# Varying a helical minibinder against methylglyoxal synthase

This site on methylglyoxal synthase poses a problem of mixed chemistry. Its helices present aliphatic and aromatic side chains among charged and polar ones, so a binder has to cover nonpolar surface without leaving polar groups cut off from both water and partners.

Target sequence: MKSRTGALPSRKQIALIAHDNKKQELSDWVCTHKKELEQHDLFATGTTGYKLAAETGLKVEKYISGPLGGDQQIGAKISTGEIDVLIFFWDPFEPMPHDPDVKALLRIAAVWNIPVACNPASADFVITSPLIKQSYERQIPDYEAYIAERTKKL

Starting minibinder, 71 residues: GRSRAEVDRLLAESLDVLRDRPEAARKVLFMYRLAREARASNDEVHSILRMALLAFAGNDPRGRAVLERNQ

This is the structural model for those sequences.
């Protein structure tokens, strides 16, 4: 697949998601890294967003549950380039890895080549990297070339 | 789980809503074809299409209607 360069801005748009059993762990992680996180824009789903705001004092954009759901809204924002980093603490001991919404979200993040961390250790590497403070250029798919190639075969 | 026909109907409806926005329609088609080539399940492809339609037509009443019919 052909690729092209796209940039993540120096002020990152960071999505924070956790399954129920991981919400306290996410909150503790956010508190640990509050000084760096406050330099960025933070987005969270429903109850996670309220918990983080209450416990950390950080400004967090919150997505309310409803027919469209918070995961759908985050996936949409990754697809439009409005989310630059995905921190998603999912529980590997629950059936959530088979959830099609979780799979879709992780695939979209991989396609648009944004940093993803699914556990505190990986998230520590992401947030402490000098790259978190910088504009970061990375390879993304050239979707126009991809579609043009498939159309020729049709 | 969802059938292939249900997913392909969602794709067709999405492309129709986006007929005046060809760049957005191509992004939706790209995500659909990529997920199909990766052999993603019908349920995952359906979720990807809903995320993409929300991205490009979530503020369009026609787009919202498609999303509501395909929850």
């Amino acid at each position: 697949m052909k690729s092209r360069t796209g940039a993540l801005p120096s002020r990152k748009q960071i999505a924070l998601i956790a399954h129920d059993n991981k919400k306290q762990e996410l909150s503790d992680w956010v508190c640990t890294h509050k000084k760096e996180l406050e330099q960025h824009d933070l987005f969270a789903t429903g109850t996670t967003g309220y918990k983080l705001a209450a416990e950390t004092g950080l400004k967090v954009e919150k997505y309310i549950s409803g027919p469209l759901g918070g995961d759908q809204q985050i996936g949409a924002k990754i697809s439009t380039g409005e989310i630059d980093v995905l921190i998603f603490f999912w529980d590997p001991f629950e059936p959530m890895p088979h959830d099609p919404d979780v799979k879709a979200l992780l695939r979209i993040a991989a396609v648009w080549n944004i940093p993803v961390a699914c556990n505190p250790a990986s998230a520590d590497f992401v947030i402490t990297s000098p790259l978190i403070k910088q504009s970061y250029e990375r390879q993304i798919p050239d979707y126009e070339a991809y579609i043009a190639e498939r159309t020729k075969k049709l | 789980g969802r059938s292939r026909a249900e997913v392909d109907r969602l794709l067709a409806e999405s492309l129709d809503v986006l007929r005046d926005r060809p760049e957005a329609a191509r992004k939706v088609l790209f995500m659909y074809r990529l997920a199909r080539e990766a052999r993603a399940s019908n349920d995952e492809v359906h979720s990807i299409l809903r995320m993409a339609l929300l991205a490009f037509a979530g503020n369009d009443p026609r787009g919202r209607a498609v999303l509501e019919r395909n929850q």

Every structure and outcome described here was computed, and none comes from a binding measurement. Each candidate was made from, and compared with, the best design so far, called the parent sequence. Substitutions always refer to the binder, which faced the target mainly through helices 2 and 3.

## R33L/E37D/A52V

In binder helix 2, R33 lay against target Y146 and R150, while E37 hydrogen-bonded to the tyrosine and formed a salt bridge with the arginine. A52, in helix 3, had no steady partner. With R33L/E37D/A52V, predicted affinity rose, and this candidate became the parent sequence.

L33 still met target R150, D37 kept both polar interactions, and V52 grazed target S79. Binder E23 lost its hydrogen bond to target Y143. Removing a positive charge beside R150 may have helped, although that substitution was not tested alone.

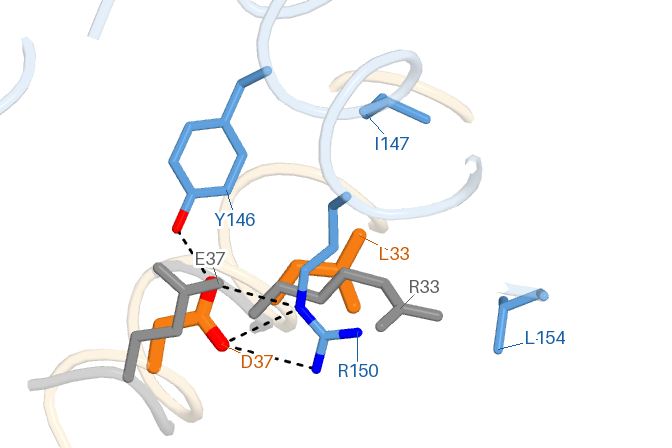
R33L and E37D near target Y146, I147, R150 and L154, with old side chains gray, new ones orange and target residues blue. Here and below, any dashes link polar atoms that lie close in one sampled model; only those that persist from model to model count as bonds in the text.

## M31L

M31L put a branched side chain in place of a flexible helix 2 methionine that rested on target V111. Predicted affinity hardly moved, and the parent sequence was kept.

L31 only brushed target V111 and W112, and binder L34 lost contact with target M1. Either hydrophobic residue seemed adequate here.

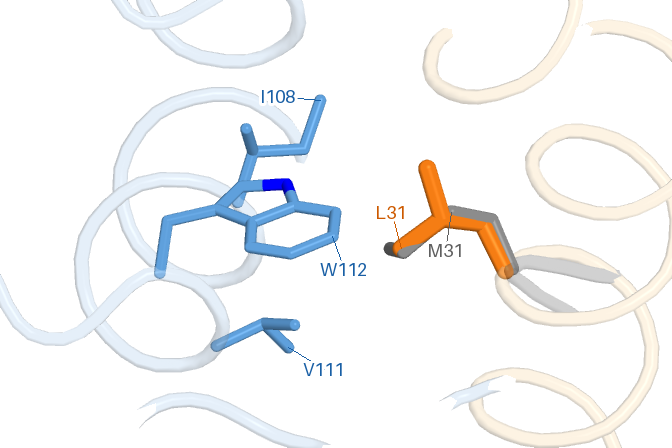
M31L beside target I108, V111 and W112.

## L34N/D43L/L54F

Binder L34, in helix 2, contacted target M1, V111 and Y146. In helix 3, D43 met target P100, and L54 covered target L68, Q72, Q73 and A76. L34N/D43L/L54F was predicted to weaken binding and was dropped.

N34 made only faint contacts, L43 stayed on P100, and F54 lost Q72. Placing a polar amide on a nonpolar patch is a plausible cost, but the effects of the three substitutions could not be separated.

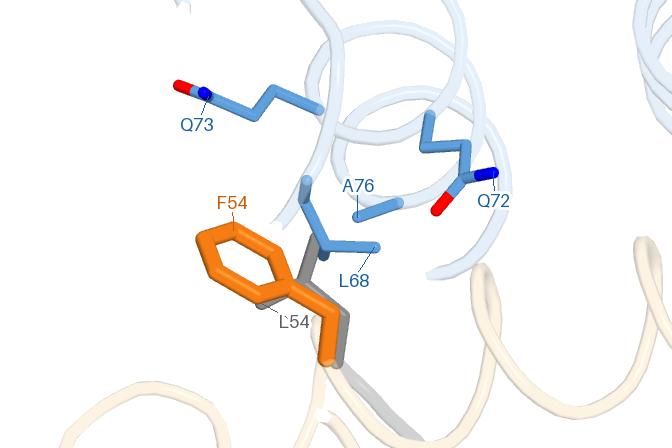
L54F among target L68, Q72, Q73 and A76.

## L33F/D37E/L54I

L33F/D37E/L54I altered the leucine against target R150, the aspartate bonded to target Y146 and R150, and the leucine over target L68, Q72, Q73 and A76. By the model, this candidate was about as likely to bind as the parent sequence, which stayed.

F33 reached target Y146 and I147 as well as R150, E37 preserved the polar bonds, and I54 gave up Q73. Gains and losses may have offset each other.

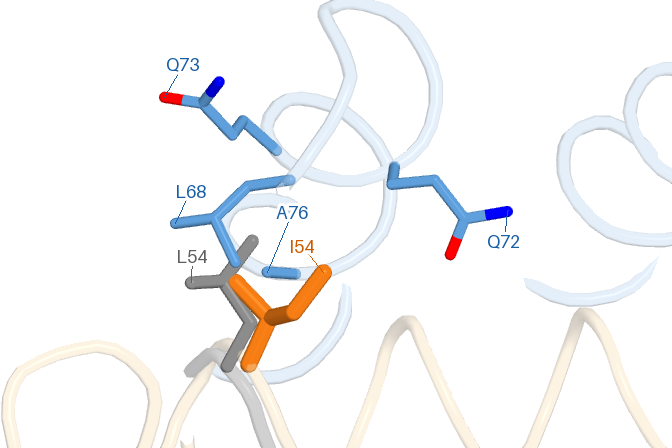
L54I with target L68, Q72, Q73 and A76.

## Q71W

The binder's terminal residue, Q71, only skimmed target P67. Installing a large aromatic ring through Q71W left predicted affinity essentially unchanged, so glutamine remained.

W71 hydrogen-bonded to the backbone of target P67 and lay against P67, L68 and Q72. The added contacts brought no evident benefit, perhaps because holding a mobile chain end in place has its own cost.

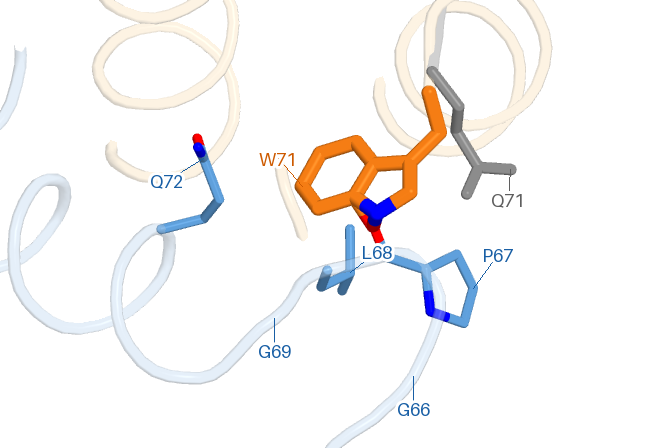
Q71W near target G66, P67, L68, G69 and Q72.

## E23L/R26M/L54Q

In binder helix 2, E23 lightly touched target Y143, while R26 lay along target Y143, E144 and I147 and formed a salt bridge with E144. L54 covered its patch around target Q72. Predicted affinity fell sharply with E23L/R26M/L54Q, which was discarded.

L23 remained peripheral, M26 kept the packing without the salt bridge, and Q54 lost target Q72 and Q73. The missing charge pair, the polar residue at 54, or both could account for the drop.

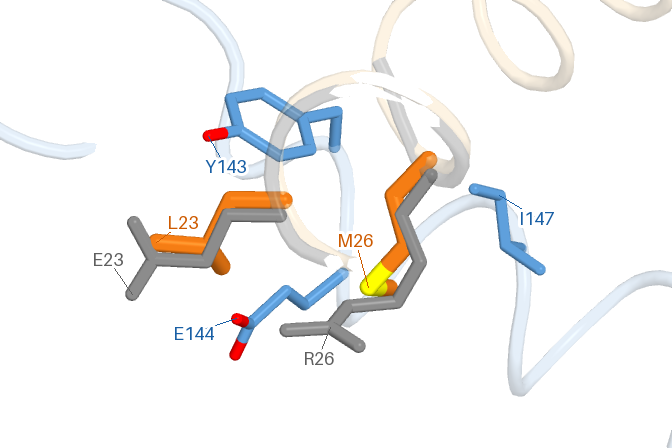
R26M and E23L beside target Y143, E144 and I147.

## K27E/M51Q/A55V

Binder K27, in helix 2, rested on target Y143, and A55, in helix 3, on target A76. Nearby, M51 nestled among target Q72, G75, D101, A104, L105 and I108, with a backbone hydrogen bond to Q72. K27E/M51Q/A55V was predicted to diminish binding greatly and was not retained.

Q51 contacted target I74 and I108 and hydrogen-bonded to the D101 backbone, but lost most of methionine's packing. E27 moved to target S79 and W112, while V55 stayed on A76. An amide in a largely nonpolar pocket may have been costly, as may the added bulk at 55.

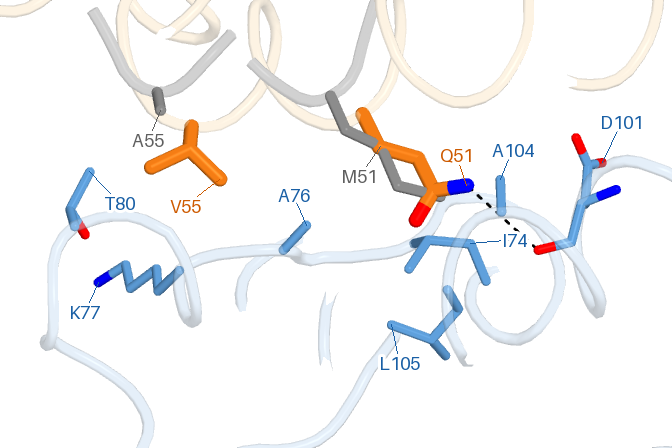
M51Q and A55V amid target I74, A76, D101, A104 and L105.

## D37E

D37E alone restored the longer acid at the position bonded to target Y146 and R150. Predicted affinity held steady, and the parent sequence kept aspartate.

E37 made the same hydrogen bond and salt bridge. Either carboxylate apparently served, which suggests that the first candidate's gain came from R33L, A52V or both.

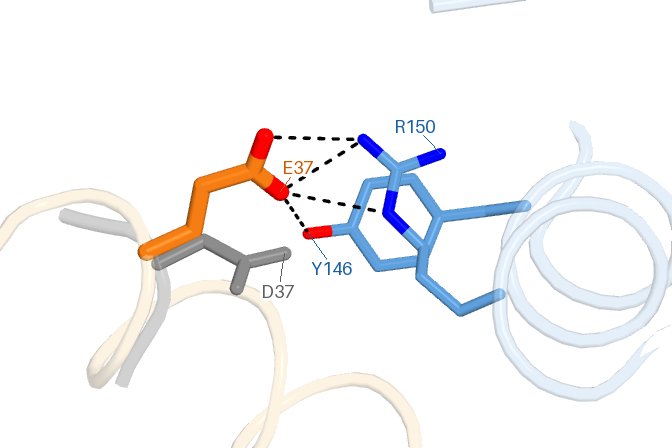
D37E facing target Y146 and R150.

## E23P/L29M/E44N

Binder E23 grazed target Y143, and L29, also in helix 2, met target I147. In helix 3, E44 lay against target K103 and A104 and formed a salt bridge with target R107. The E23P/L29M/E44N candidate was far less likely to bind, by the model, and was set aside.

N44 hydrogen-bonded to R107 and the target P100 backbone, but had no charge to pair. M29 lost steady contact, and P23 stayed marginal. The lost salt bridge is a likely contributor, though proline could also have disturbed helix 2.

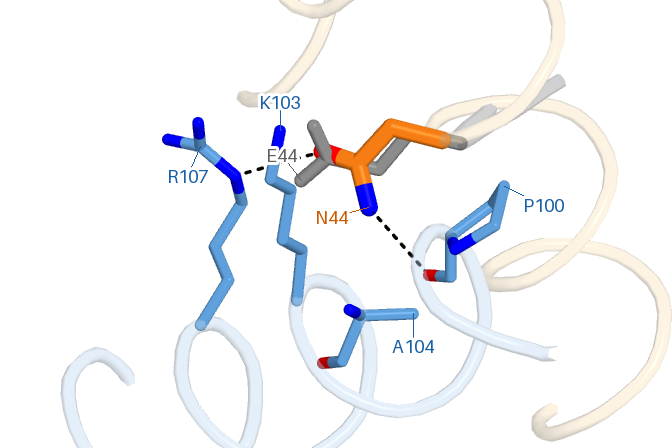
E44N near target P100, K103, A104 and R107.

## E23D

E23D shortened the binder glutamate that lightly touched target Y143. No appreciable change in binding was predicted, and the parent sequence stood.

D23 sat close to the like charge of target E144, and binder L29 lost target I147. Water may have screened the repulsion at this edge of the interface.

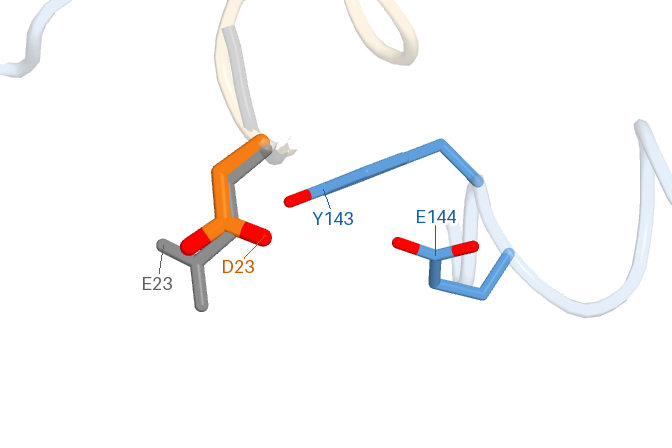
E23D beside target Y143 and E144.

## A55G

A55G removed the methyl group that binder helix 3 placed against target A76. Predicted affinity increased, and this candidate became the parent sequence.

G55 only skimmed target A76 and T80. Binder M31 gained contact with target I108, while M51 lost its backbone hydrogen bond to target Q72. Glycine usually destabilizes a helix, but here the extra room may have let the two proteins settle together more comfortably.

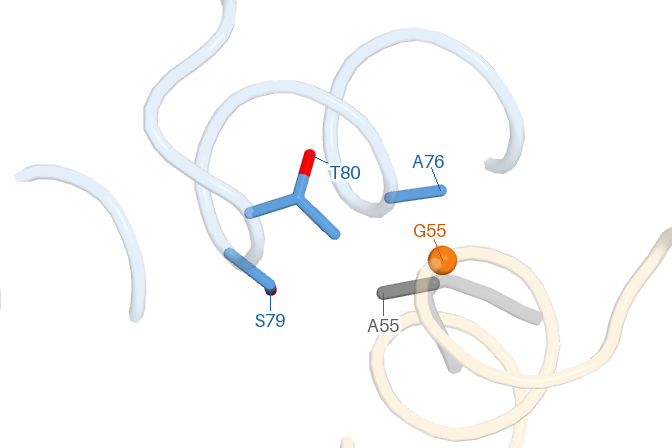
A55G opposite target A76, S79 and T80.

## D37E in the G55 background

In the new parent sequence, D37 lay against target R150, paired with its charge and hydrogen-bonded to target Y146. D37E again left predicted affinity about level and was not adopted.

E37 kept both polar interactions, although binder L33 slipped off R150. The length of the acid still appeared unimportant.

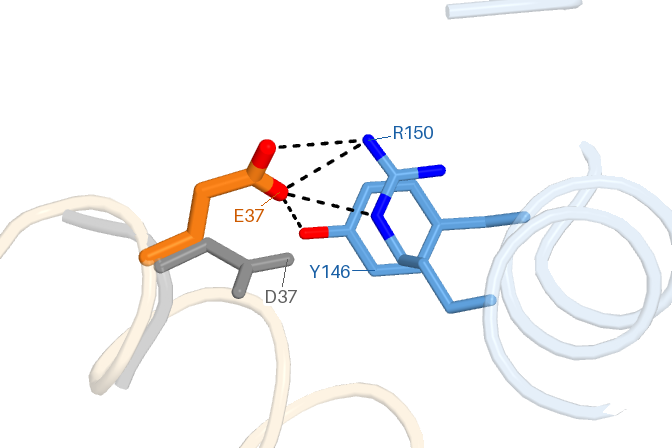
D37E with target Y146 and R150.

## A40V

A40V enlarged a binder loop residue that made only glancing contact with target R107. The model rated binding about equally likely, so alanine stayed.

V40 engaged R107 just as faintly, suggesting that this position was too peripheral for a little extra bulk to matter.

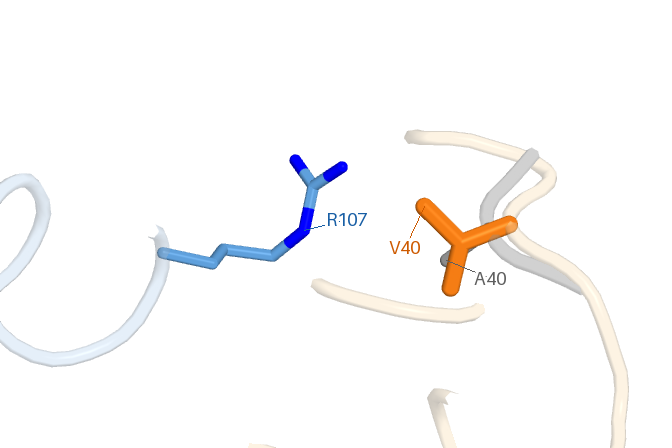
A40V near target R107.

## G55L

G55L placed a large aliphatic side chain where glycine had skimmed target A76 and T80. Predicted affinity decreased steeply, and glycine was retained.

The binder shifted on the target, with L55 meeting target I78 and I83. Binder M51 lost target G75, and L54 lost target Q72 and Q73. Leucine seemingly found room only by displacing its neighbors from their contacts.

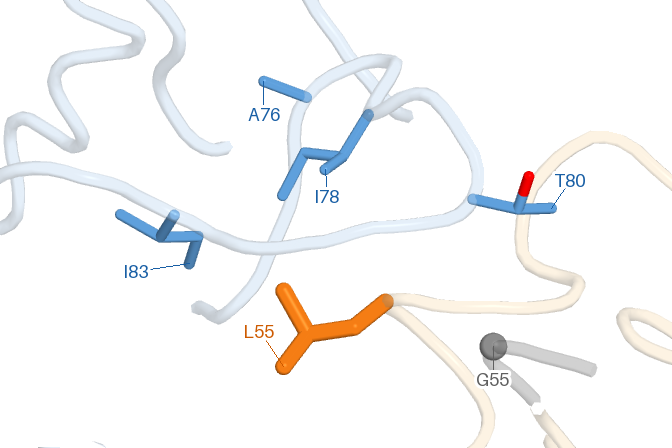
G55L among target A76, I78, T80 and I83.

## G55I

G55I introduced a side chain branched next to the backbone at the same spot opposite target A76 and T80. This too was predicted to weaken binding severely and was rejected.

I55 rested on A76, but binder M51 lost target G75, D101 and L105. Crowding would fit the whole series: the predictions preferred glycine to alanine, and every candidate with valine, leucine or isoleucine here fared badly, although valine came with other substitutions.

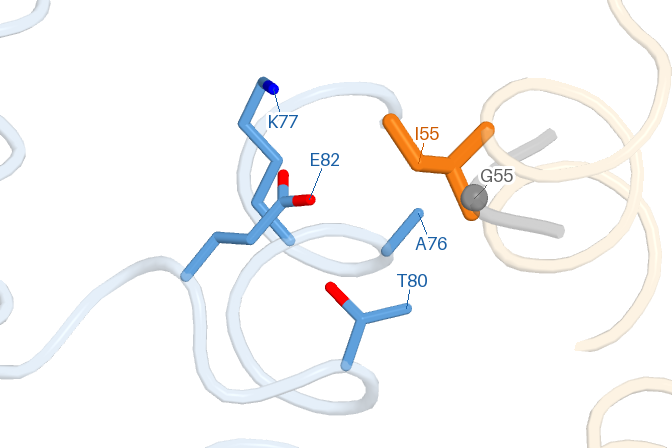
G55I near target A76, K77, T80 and E82.

## L33V

L33V shortened the helix 2 leucine that lay against target R150. Predicted affinity fell, leaving the parent sequence in place.

V33 touched both target Y146 and R150, but contacts changed along the helix: binder R26, F30 and M31 lost target I147, W112 and I108, respectively. Valine branches at its beta carbon and suits helices less well than leucine, so it may have perturbed the seating of helix 2.

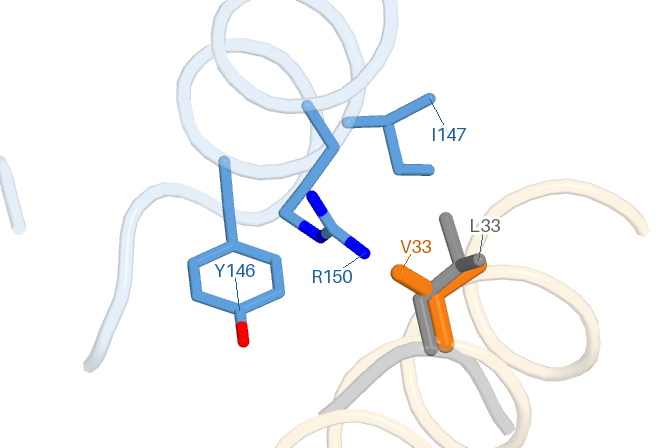
L33V beside target Y146, I147 and R150.

## I48S/F56N/L67F

In binder helix 3, I48 contacted target A104 and F56 contacted target T80, while L67, in helix 4, brushed target L68. I48S/F56N/L67F had little net effect on predicted affinity and was not carried forward.

S48 only grazed target A104 and I108, N56 hydrogen-bonded to target S79, and F67 lay against target L68 and Q72. These positions may be tolerant, or the new contacts may have made up for lost packing.

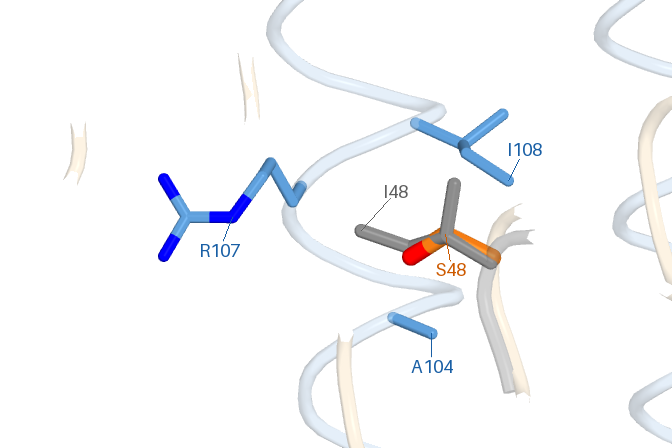
I48S near target A104, R107 and I108.

## L33I/R50T/Q71F

Binder L33 rested on target R150, and Q71 skimmed target P67. Binder R50, in helix 3, lay against target Q72 and hydrogen-bonded to it. L33I/R50T/Q71F was predicted to diminish binding, so the parent sequence was kept.

I33 contacted target Y146 and R150, while T50 and F71 both met target L68. As with L33V, binder F30 lost target W112 and M31 lost target I108. That echo points to beta branching at 33, although losing the hydrogen bond to Q72 could also have contributed.

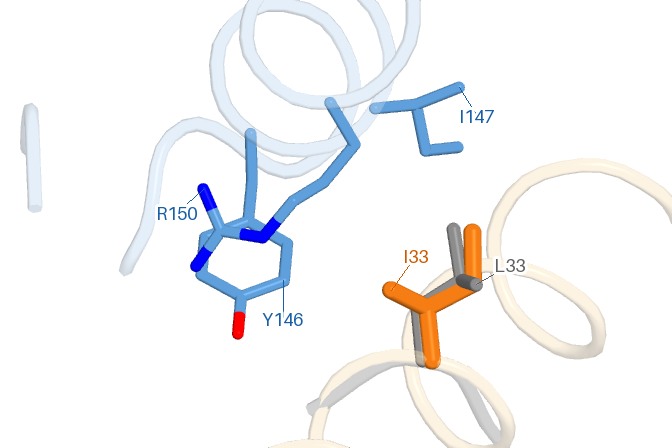
L33I beside target Y146, I147 and R150.

## The resulting design: R33L/E37D/A52V/A55G

Best sequence of the series: GRSRAEVDRLLAESLDVLRDRPEAARKVLFMYLLARDARASNDEVHSILRMVLLGFAGNDPRGRAVLERNQ

Its predicted affinity was far higher than that of the starting design, and its interface was modelled with confidence.

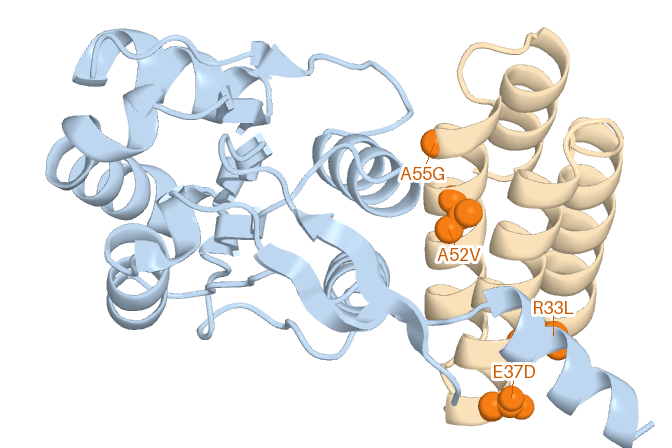
The whole final complex, with the target pale blue, the binder pale orange and side chains that differ from the start as orange spheres.

## What this target wants from a binder

The predictions favor a hydrophobic face spread over two helices. On helix 3, M51 filled the pocket around target G75, A104, L105 and I108, with L54 alongside. On helix 2, L34 and either methionine or leucine at 31 faced target V111. Binder F30 lay among target V111, W112, P141, Y143, Y146 and I147, although it was never varied and its importance is inferred from contacts alone.

Around that face, the model favors complementary charges: binder R26 against target E144, E44 against target R107, and either acid at 37 against target R150. Candidates that removed the charge at 26 or 44, or put an amide at 34, 51 or 54, all lost predicted affinity. Each carried other substitutions, so these warnings are provisional.

The clearest predicted preferences concern shape. Position 55 did best as glycine and poorly with bulky side chains, while position 33 favored leucine over valine and possibly over isoleucine and arginine. Single substitutions at 23, 40 and 71 changed little, even when they added contacts. Overall, the predictions favor a close, uncrowded fit of the central helices over extra contacts at the rim.